Target, an HTH marR-type domain-containing protein: MKDGHLLAHHIRLLNGRIFQKLLSQDPEALYRGEQGKILAVLWNSETGCATATDIALATGLANNTLTTMIKKLEEQKLVIVSPCGKDKRKKYLVLTELGKSQKEVGHRVSQKLDTIFYKGFSEEEIHQFEGFQERILANLKEKGNEV

Starting minibinder: SQELIDEGMDVGIQVVMAQYPDHKVSNLATDLLIALKDAAAGKYDLKKIIDLLRQIIANGKKALKTAPESKKKAYRDAIAETEKLAKEFEAQ

Modelled complex:
């Protein structure tokens, strides 16, 4: 008997793998792998700026992994790392213009993934499915606040 | 001096966080941060740093003229800090 949350886990893994493959095939893509998680935090911020601590909390990435990925992003000139003058252990990440340009690349790749994900679905089916997903998400968030 | 470079990085972040409307000021602030990091690494270009600071001030003042009331204090504060910093670099 199939279990809905085990299916959701498998879907998440395949979405990740297919997204990375599609990203690697895009000639304008300058980032790979989980670097996109860091960039997404910055793309979604109002300023294009966030602390390394905020990024660690938002992504759930381990500190050593995060440090390595941030260094790579800086070497690729997608972000600038700036220490805080008041607390030199605190670091800000700031998107460059090149880093901002990669948001459209990520969006384009996500659109390709959507055509694979929803192949054969009607608009009504998609609407209903996403409604069910929102209900599940609300249930999980309510329980997470208790733990 | 390294103290001045550190102050400049703080001002650059303050300008980015002020959220000027046309991105021109934030792009100038990003260029300033790059120039200051180069200076910290021994690639000091005083003329470029001063030019960027003056452009940030000029464009910040233009943005202030049409700024919504909720943003005017942040713009004035960022302009004032940038003017102070520009005078300090010009005295070098």
């Amino acid at each position: 008997m199939k279990d809905g949350h085990l299916l959701a886990h498998h879907i998440r893994l395949l979405n990740g793998r297919i997204f990375q493959k599609l990203l690697s095939q895009d000639p304008e893509a300058l980032y790979r792998g989980e670097q996109g998680k860091i960039l997404a935090v910055l793309w979604n911020s109002e300023t294009g700026c966030a602390t390394a601590t905020d990024i660690a909390l938002a992504t759930g990435l381990a500190n050593n992994t995060l440090t390595t990925m941030i260094k790579k992003l800086e070497e690729q000139k997608l972000v600038i790392v700036s220490p805080c003058g008041k607390d030199k252990r605190k670091k800000y990440l700031v998107l460059t213009e090149l880093g901002k340009s990669q948001k459209e690349v990520g969006h384009r790749v996500s659109q390709k993934l959507d055509t694979i994900f929803y192949k054969g679905f009607s608009e009504e089916e998609i609407h209903q499915f996403e409604g069910f997903q929102e209900r599940i998400l609300a249930n999980l968030k309510e329980k997470g606040n208790e733990v | 001096s390294q103290e001045l470079i550190d102050e400049g990085m703080d001002v650059g972040i303050q300008v980015v966080m002020a959220q000027y409307p046309d991105h021109k000021v934030s792009n100038l602030a990003t260029d300033l941060l790059i120039a200051l990091k180069d200076a910290a690494a021994g690639k000091y270009d005083l003329k470029k740093i001063i030019d960027l600071l003056r452009q940030i001030i000029a464009n910040g003042k233009k943005a202030l003229k049409t700024a919504p009331e909720s943003k005017k204090k942040a713009y004035r504060d960022a302009i004032a800090e940038t003017e102070k910093l520009a005078k300090e670099f010009e005295a070098q």

All structures and binding outcomes here are computed predictions, and none has been measured experimentally.

## Mutant 1

V16I with L33P is predicted to diminish binding relative to the starting design, which remains the parent sequence. Binder V16 rests against target V94, and binder L33 grazes target I80, S82 and V94. The mutant cannot be placed reliably on the target, perhaps because proline distorts helix 2.

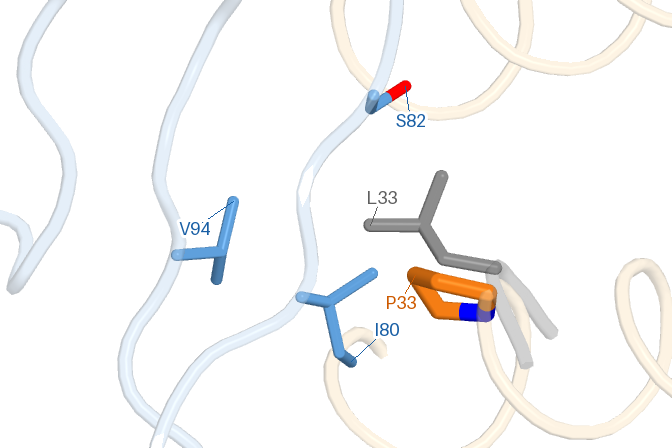
L33P overlaid on the parent's pose near target I80, S82 and V94, with the old side chain gray, the new one orange and target residues blue. In every panel, a dashed line is a polar contact in that particular model; the text goes by what most predictions agree on, which may be fewer bonds.

## Mutant 2

With M17Q and K37L, the modelled interaction gets weaker. Binder M17 only brushes target T47, but K37 in helix 2 forms a salt bridge with target E74 and a hydrogen bond to the backbone of target V81. Leucine can make neither, which may explain why no dependable binding geometry emerges.

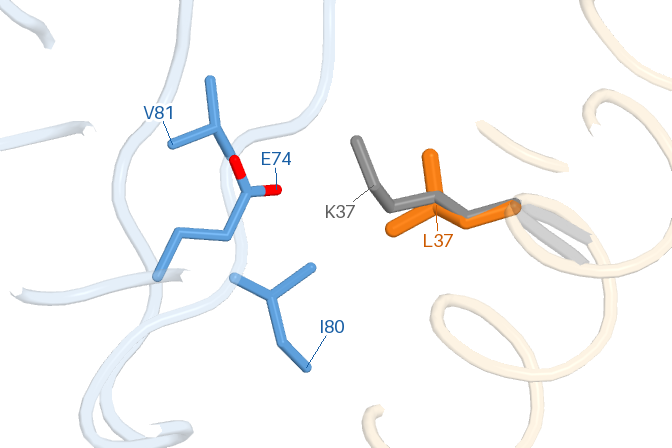
K37L overlaid on the parent's pose, with target E74, I80 and V81.

## Mutant 3

Q19M and L33S together decrease predicted affinity. In the parent sequence, loop residue Q19 lies against target E46 and T47, while L33 sits near the hydrophobic target residues I80 and V94. A small polar serine may suit that patch poorly, though the mutant's placement is too uncertain to tell.

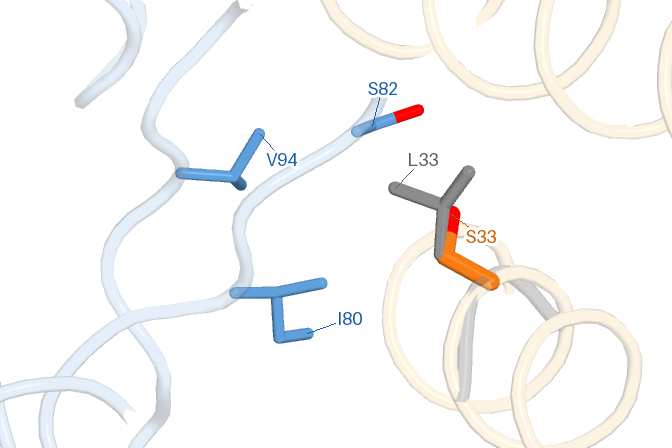
L33S overlaid on the parent's pose, beside target I80, S82 and V94.

## Mutant 4

D6K with I34L leaves predicted affinity about the same, and neither mutation is kept. Reversing the charge at binder position 6 removes a salt bridge to target K88, while L34 meets target I80 as isoleucine does. Either the bridge contributes little or the leucine offsets its loss.

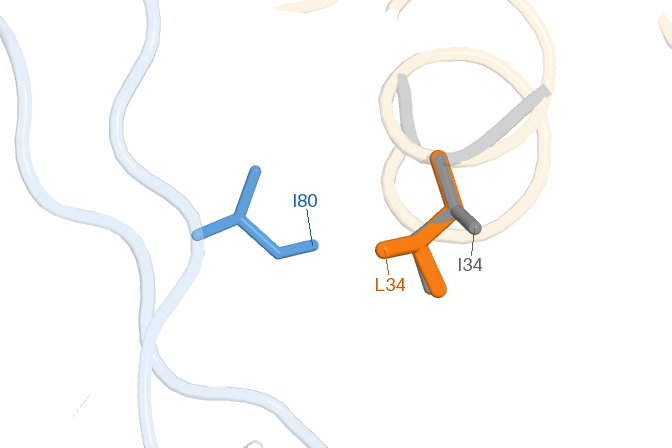
I34L next to target I80.

## Mutant 5

M17Q and S26Y are predicted to boost binding, and both enter the parent sequence. In helix 2, S26 hardly reaches target K100. The longer Y26 lies against it and hydrogen bonds to the target backbone at G48 and L95. Binder V16 also gains contact with target C49, whereas Q17 only skims target T47, C49 and Y92. Tyrosine, with its hydroxyl at the tip of a rigid ring, is the likelier contributor, but it is not tested alone.

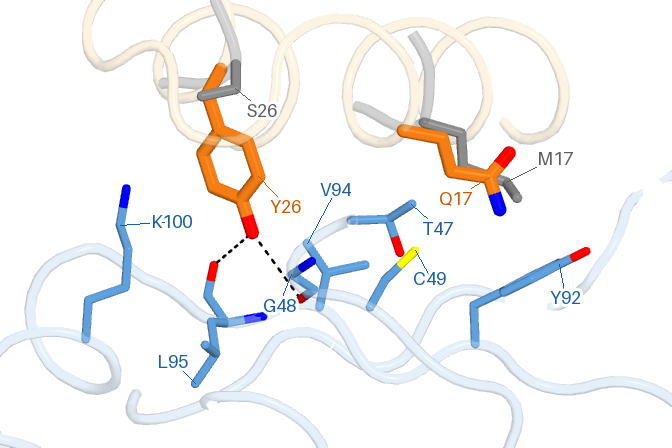
S26Y and M17Q among target T47, G48, C49, Y92, L95 and K100.

## Mutant 6

After D10S and V16L, both in helix 1, the modelled interaction is essentially unchanged, so the parent sequence stays. Binder D10 hydrogen bonds to the target backbone at G85 and K86, while the shorter S10 only grazes G85. Binder L16 keeps target V94 but loses C49. A new contact between binder Y26 and target G48 may partly compensate.

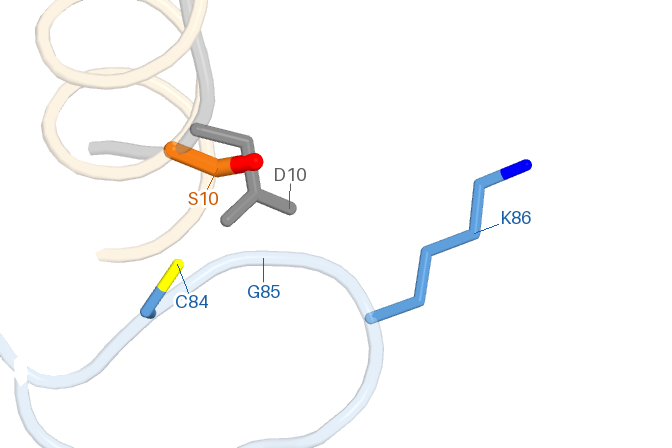
D10S beside target C84, G85 and K86.

## Mutant 7

Combining M9Y with K37I sharply decreases predicted affinity, and the complex can no longer be modelled reliably. Isoleucine cannot reproduce the polar bonds from binder K37 to target E74 and V81. Tyrosine may also fit poorly where the flexible binder M9 meets target P83.

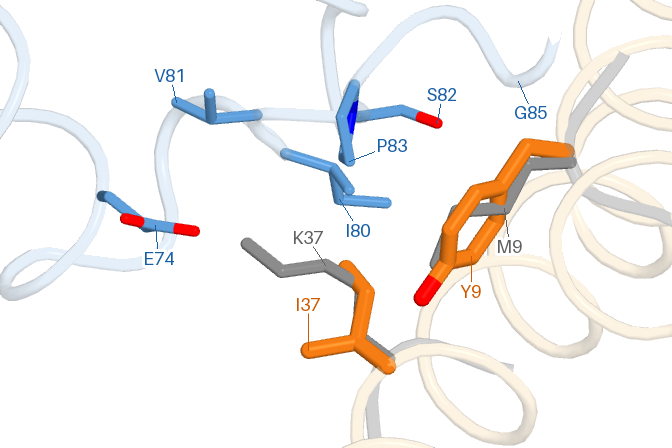
K37I and M9Y overlaid on the parent's pose, near target E74, V81 and P83.

## Mutant 8

G12A, Y26S, I57A and A86L make the modelled interaction weaker. Binder positions 12, 57 and 86 have no consistent target contact before or after. Returning to S26 loses the hydrogen bonds to target G48 and L95 and most contact with K100. This supports a role for tyrosine, although the other mutations could affect the binder's fold.

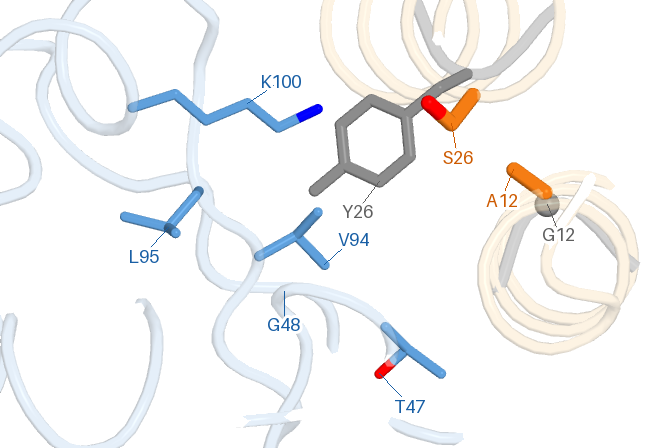
Y26S and G12A, shown with target G48, L95 and K100.

## Mutant 9

With Y20H and I34L, predicted affinity increases, and this mutant becomes the parent sequence. Binder loop position 20 makes no lasting target contact as either residue, and position 34 sits against target I80 either way. The contacts do not explain the gain.

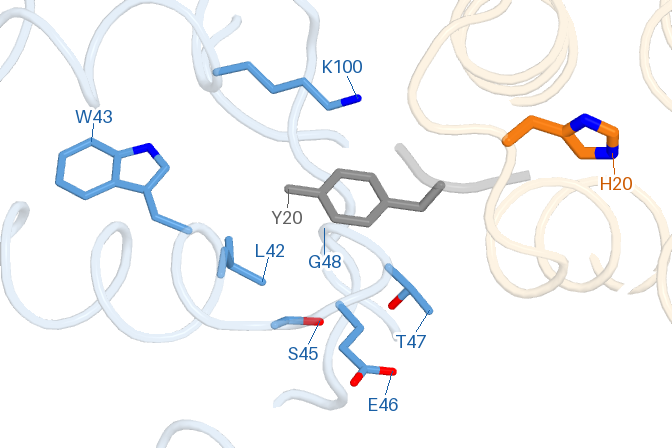
Y20H, shown with target W43, E46, T47 and K100.

## Mutant 10

D6T, D10L, Y26R and L33F are predicted to diminish binding greatly, leaving no trustworthy arrangement of the complex. The mutant gives up both aspartates facing the target loop from G85 to K88. It also replaces Y26 with a positive residue near target K100 and adds bulk near target I80 and V94. Any of these could contribute.

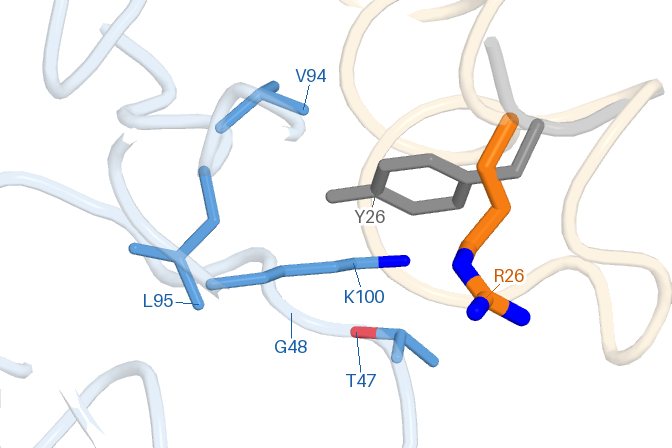
Y26R overlaid on the parent's pose, with target G48, V94, L95 and K100.

## Mutant 11

With M9H, G12A, A40E and D51S, the modelled interaction gets stronger, and all four are carried forward. Binder H9 preserves methionine's contact with target P83, and its polar ring adds a hydrogen bond to target S82. Binder L33 now settles against target I80, S82 and V94. The other three mutated positions make no persistent target contact but might adjust the helices, so histidine cannot take sole credit.

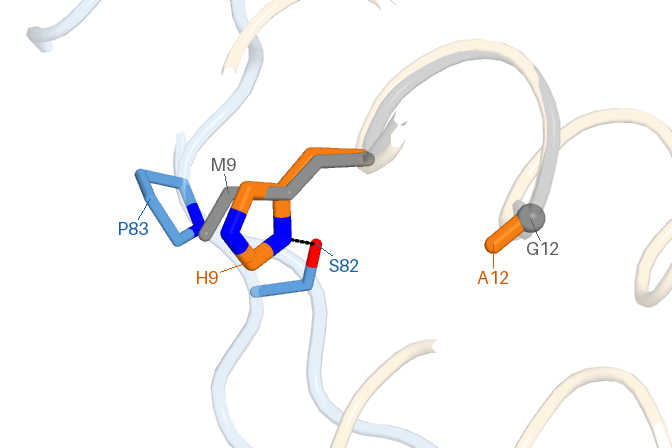
M9H and G12A, shown with target S82 and P83.

## Mutant 12

D6H plus I13M causes a large decrease in predicted affinity. Binder H6 loses aspartate's contacts with target G85 and K88, while M13 keeps target S82 and Y92 and adds V94. Along helix 1, H9, D10 and V16 lose their close fit with target P83, G85 and C49, respectively. Since mutant 4 tolerates losing the salt bridge, one plausible cause is that the longer methionine displaces the helix.

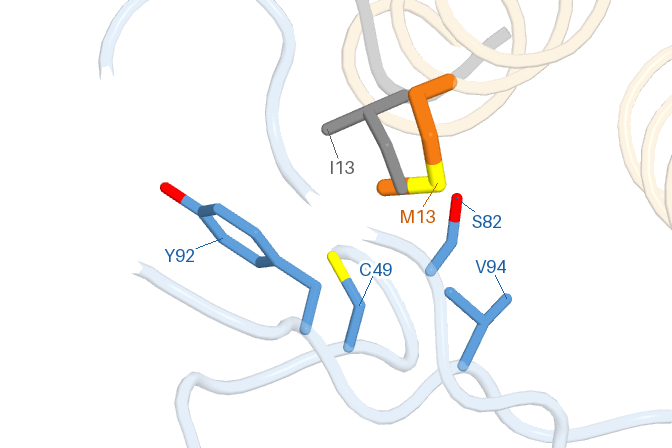
I13M among target C49, S82, Y92 and V94.

## Mutant 13

D6P and D10E are predicted to diminish binding. Proline removes the salt bridge to target K88 and may disturb helix 1. Binder E10 retains the charge and lies against target C84 and G85, but lacks aspartate's hydrogen bond to the G85 backbone. Binder L33 also loses its fit against target S82.

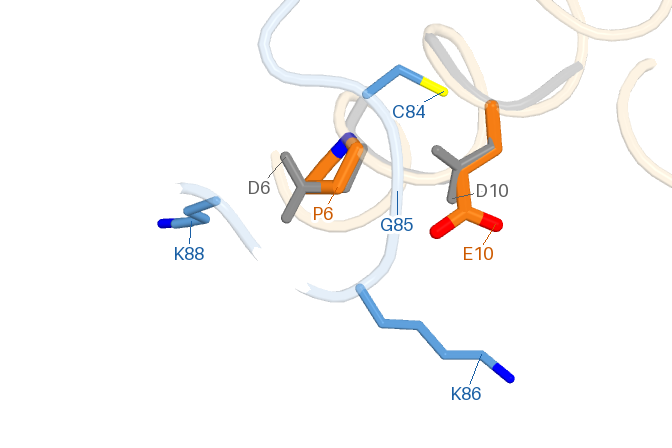
D10E and D6P by target C84, G85, K86 and K88.

## Mutant 14

H9M with I13L makes the modelled interaction much weaker. Binder M9 still meets target P83 and L13 still meets target Y92, but both lose target S82. Binder L33 also loses target V94, and a new salt bridge from binder E40 to target K88 does not make up the difference. The fit around S82 appears to matter.

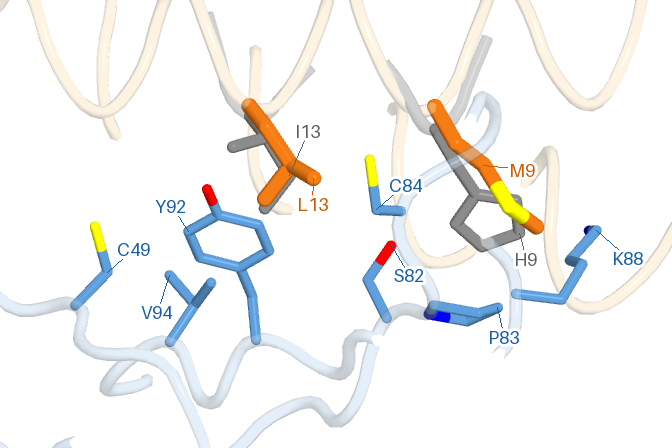
I13L and H9M, shown with target S82, P83, Y92 and V94.

## Mutant 15

I13V and P21A leave predicted binding roughly level and are not adopted. Binder V13 keeps target Y92 but loses S82. In the binder loop, A21 drops proline's contacts with target E46, T47 and K100, while binder Y26 and L33 loosen from target V94 and S82, respectively. The contacts do not explain this tolerance, though valine's isoleucine-like branching may help.

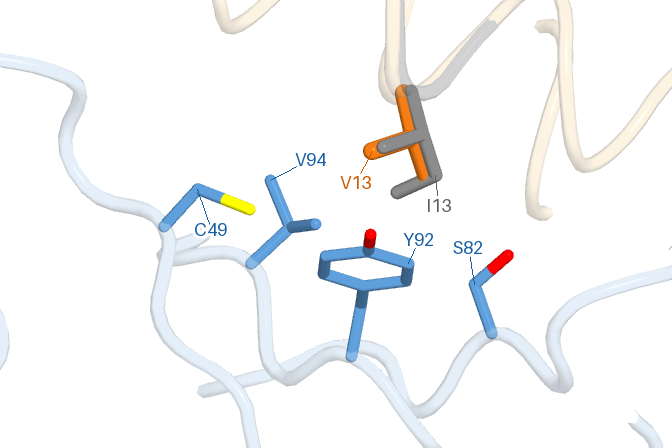
I13V among target C49, S82, Y92 and V94.

## Mutant 16

With Y26W and K37V, predicted affinity decreases steeply, and the binder's position becomes uncertain. Tryptophan is bulkier than tyrosine and lacks its hydroxyl for bonding to target G48 and L95. Valine cannot form the salt bridge to target E74. Helix 2 probably loses two anchors at once.

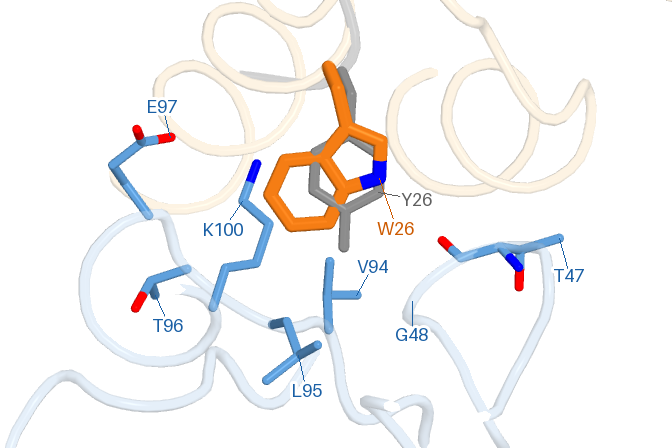
Y26W overlaid on the parent's pose, near target G48, V94, L95 and K100.

## What the target wants

Mutant 11 is the best design overall, with far stronger predicted binding than the start. It carries M9H, G12A, M17Q, Y20H, S26Y, I34L, A40E and D51S.

Final sequence: SQELIDEGHDVAIQVVQAQHPDHKVYNLATDLLLALKDAEAGKYDLKKIISLLRQIIANGKKALKTAPESKKKAYRDAIAETEKLAKEFEAQ

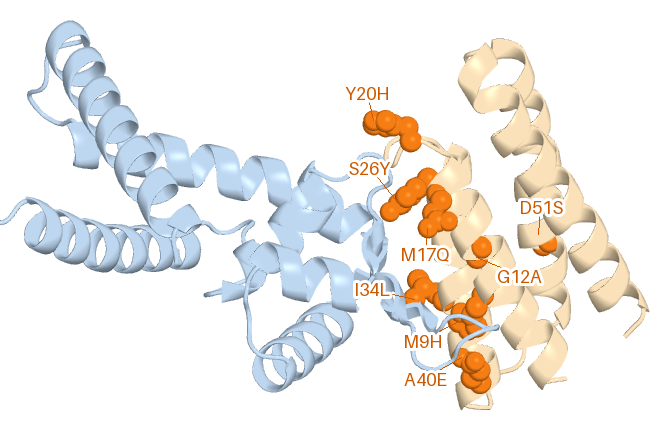
The final complex, with the target pale blue, the binder pale orange and side chains that differ from the start as orange spheres.

On binder helix 2, the predictions favor tyrosine at 26, reaching the target backbone at G48 and L95, and lysine at 37, engaging target E74 and V81. Between them, leucines at 33 and 34 cover the patch around target I80. Binder T30 also meets I80, and N27 hydrogen bonds to target E97 and K100, though neither binder position is varied.

On helix 1, they favor histidine at 9 against target S82 and P83, a beta-branched hydrophobic residue at 13 against target Y92, and an aliphatic residue at 16 against target V94. Aspartates at 6 and 10 suit the target loop from G85 to K88, although each can be replaced in some combinations with little predicted change.

The predictions disfavor aliphatic residues at 37, serine, arginine or tryptophan at 26, methionine or leucine at 13, serine or phenylalanine at 33, and proline in either interface helix. Each of these appears only alongside other mutations, so its individual cost remains an inference.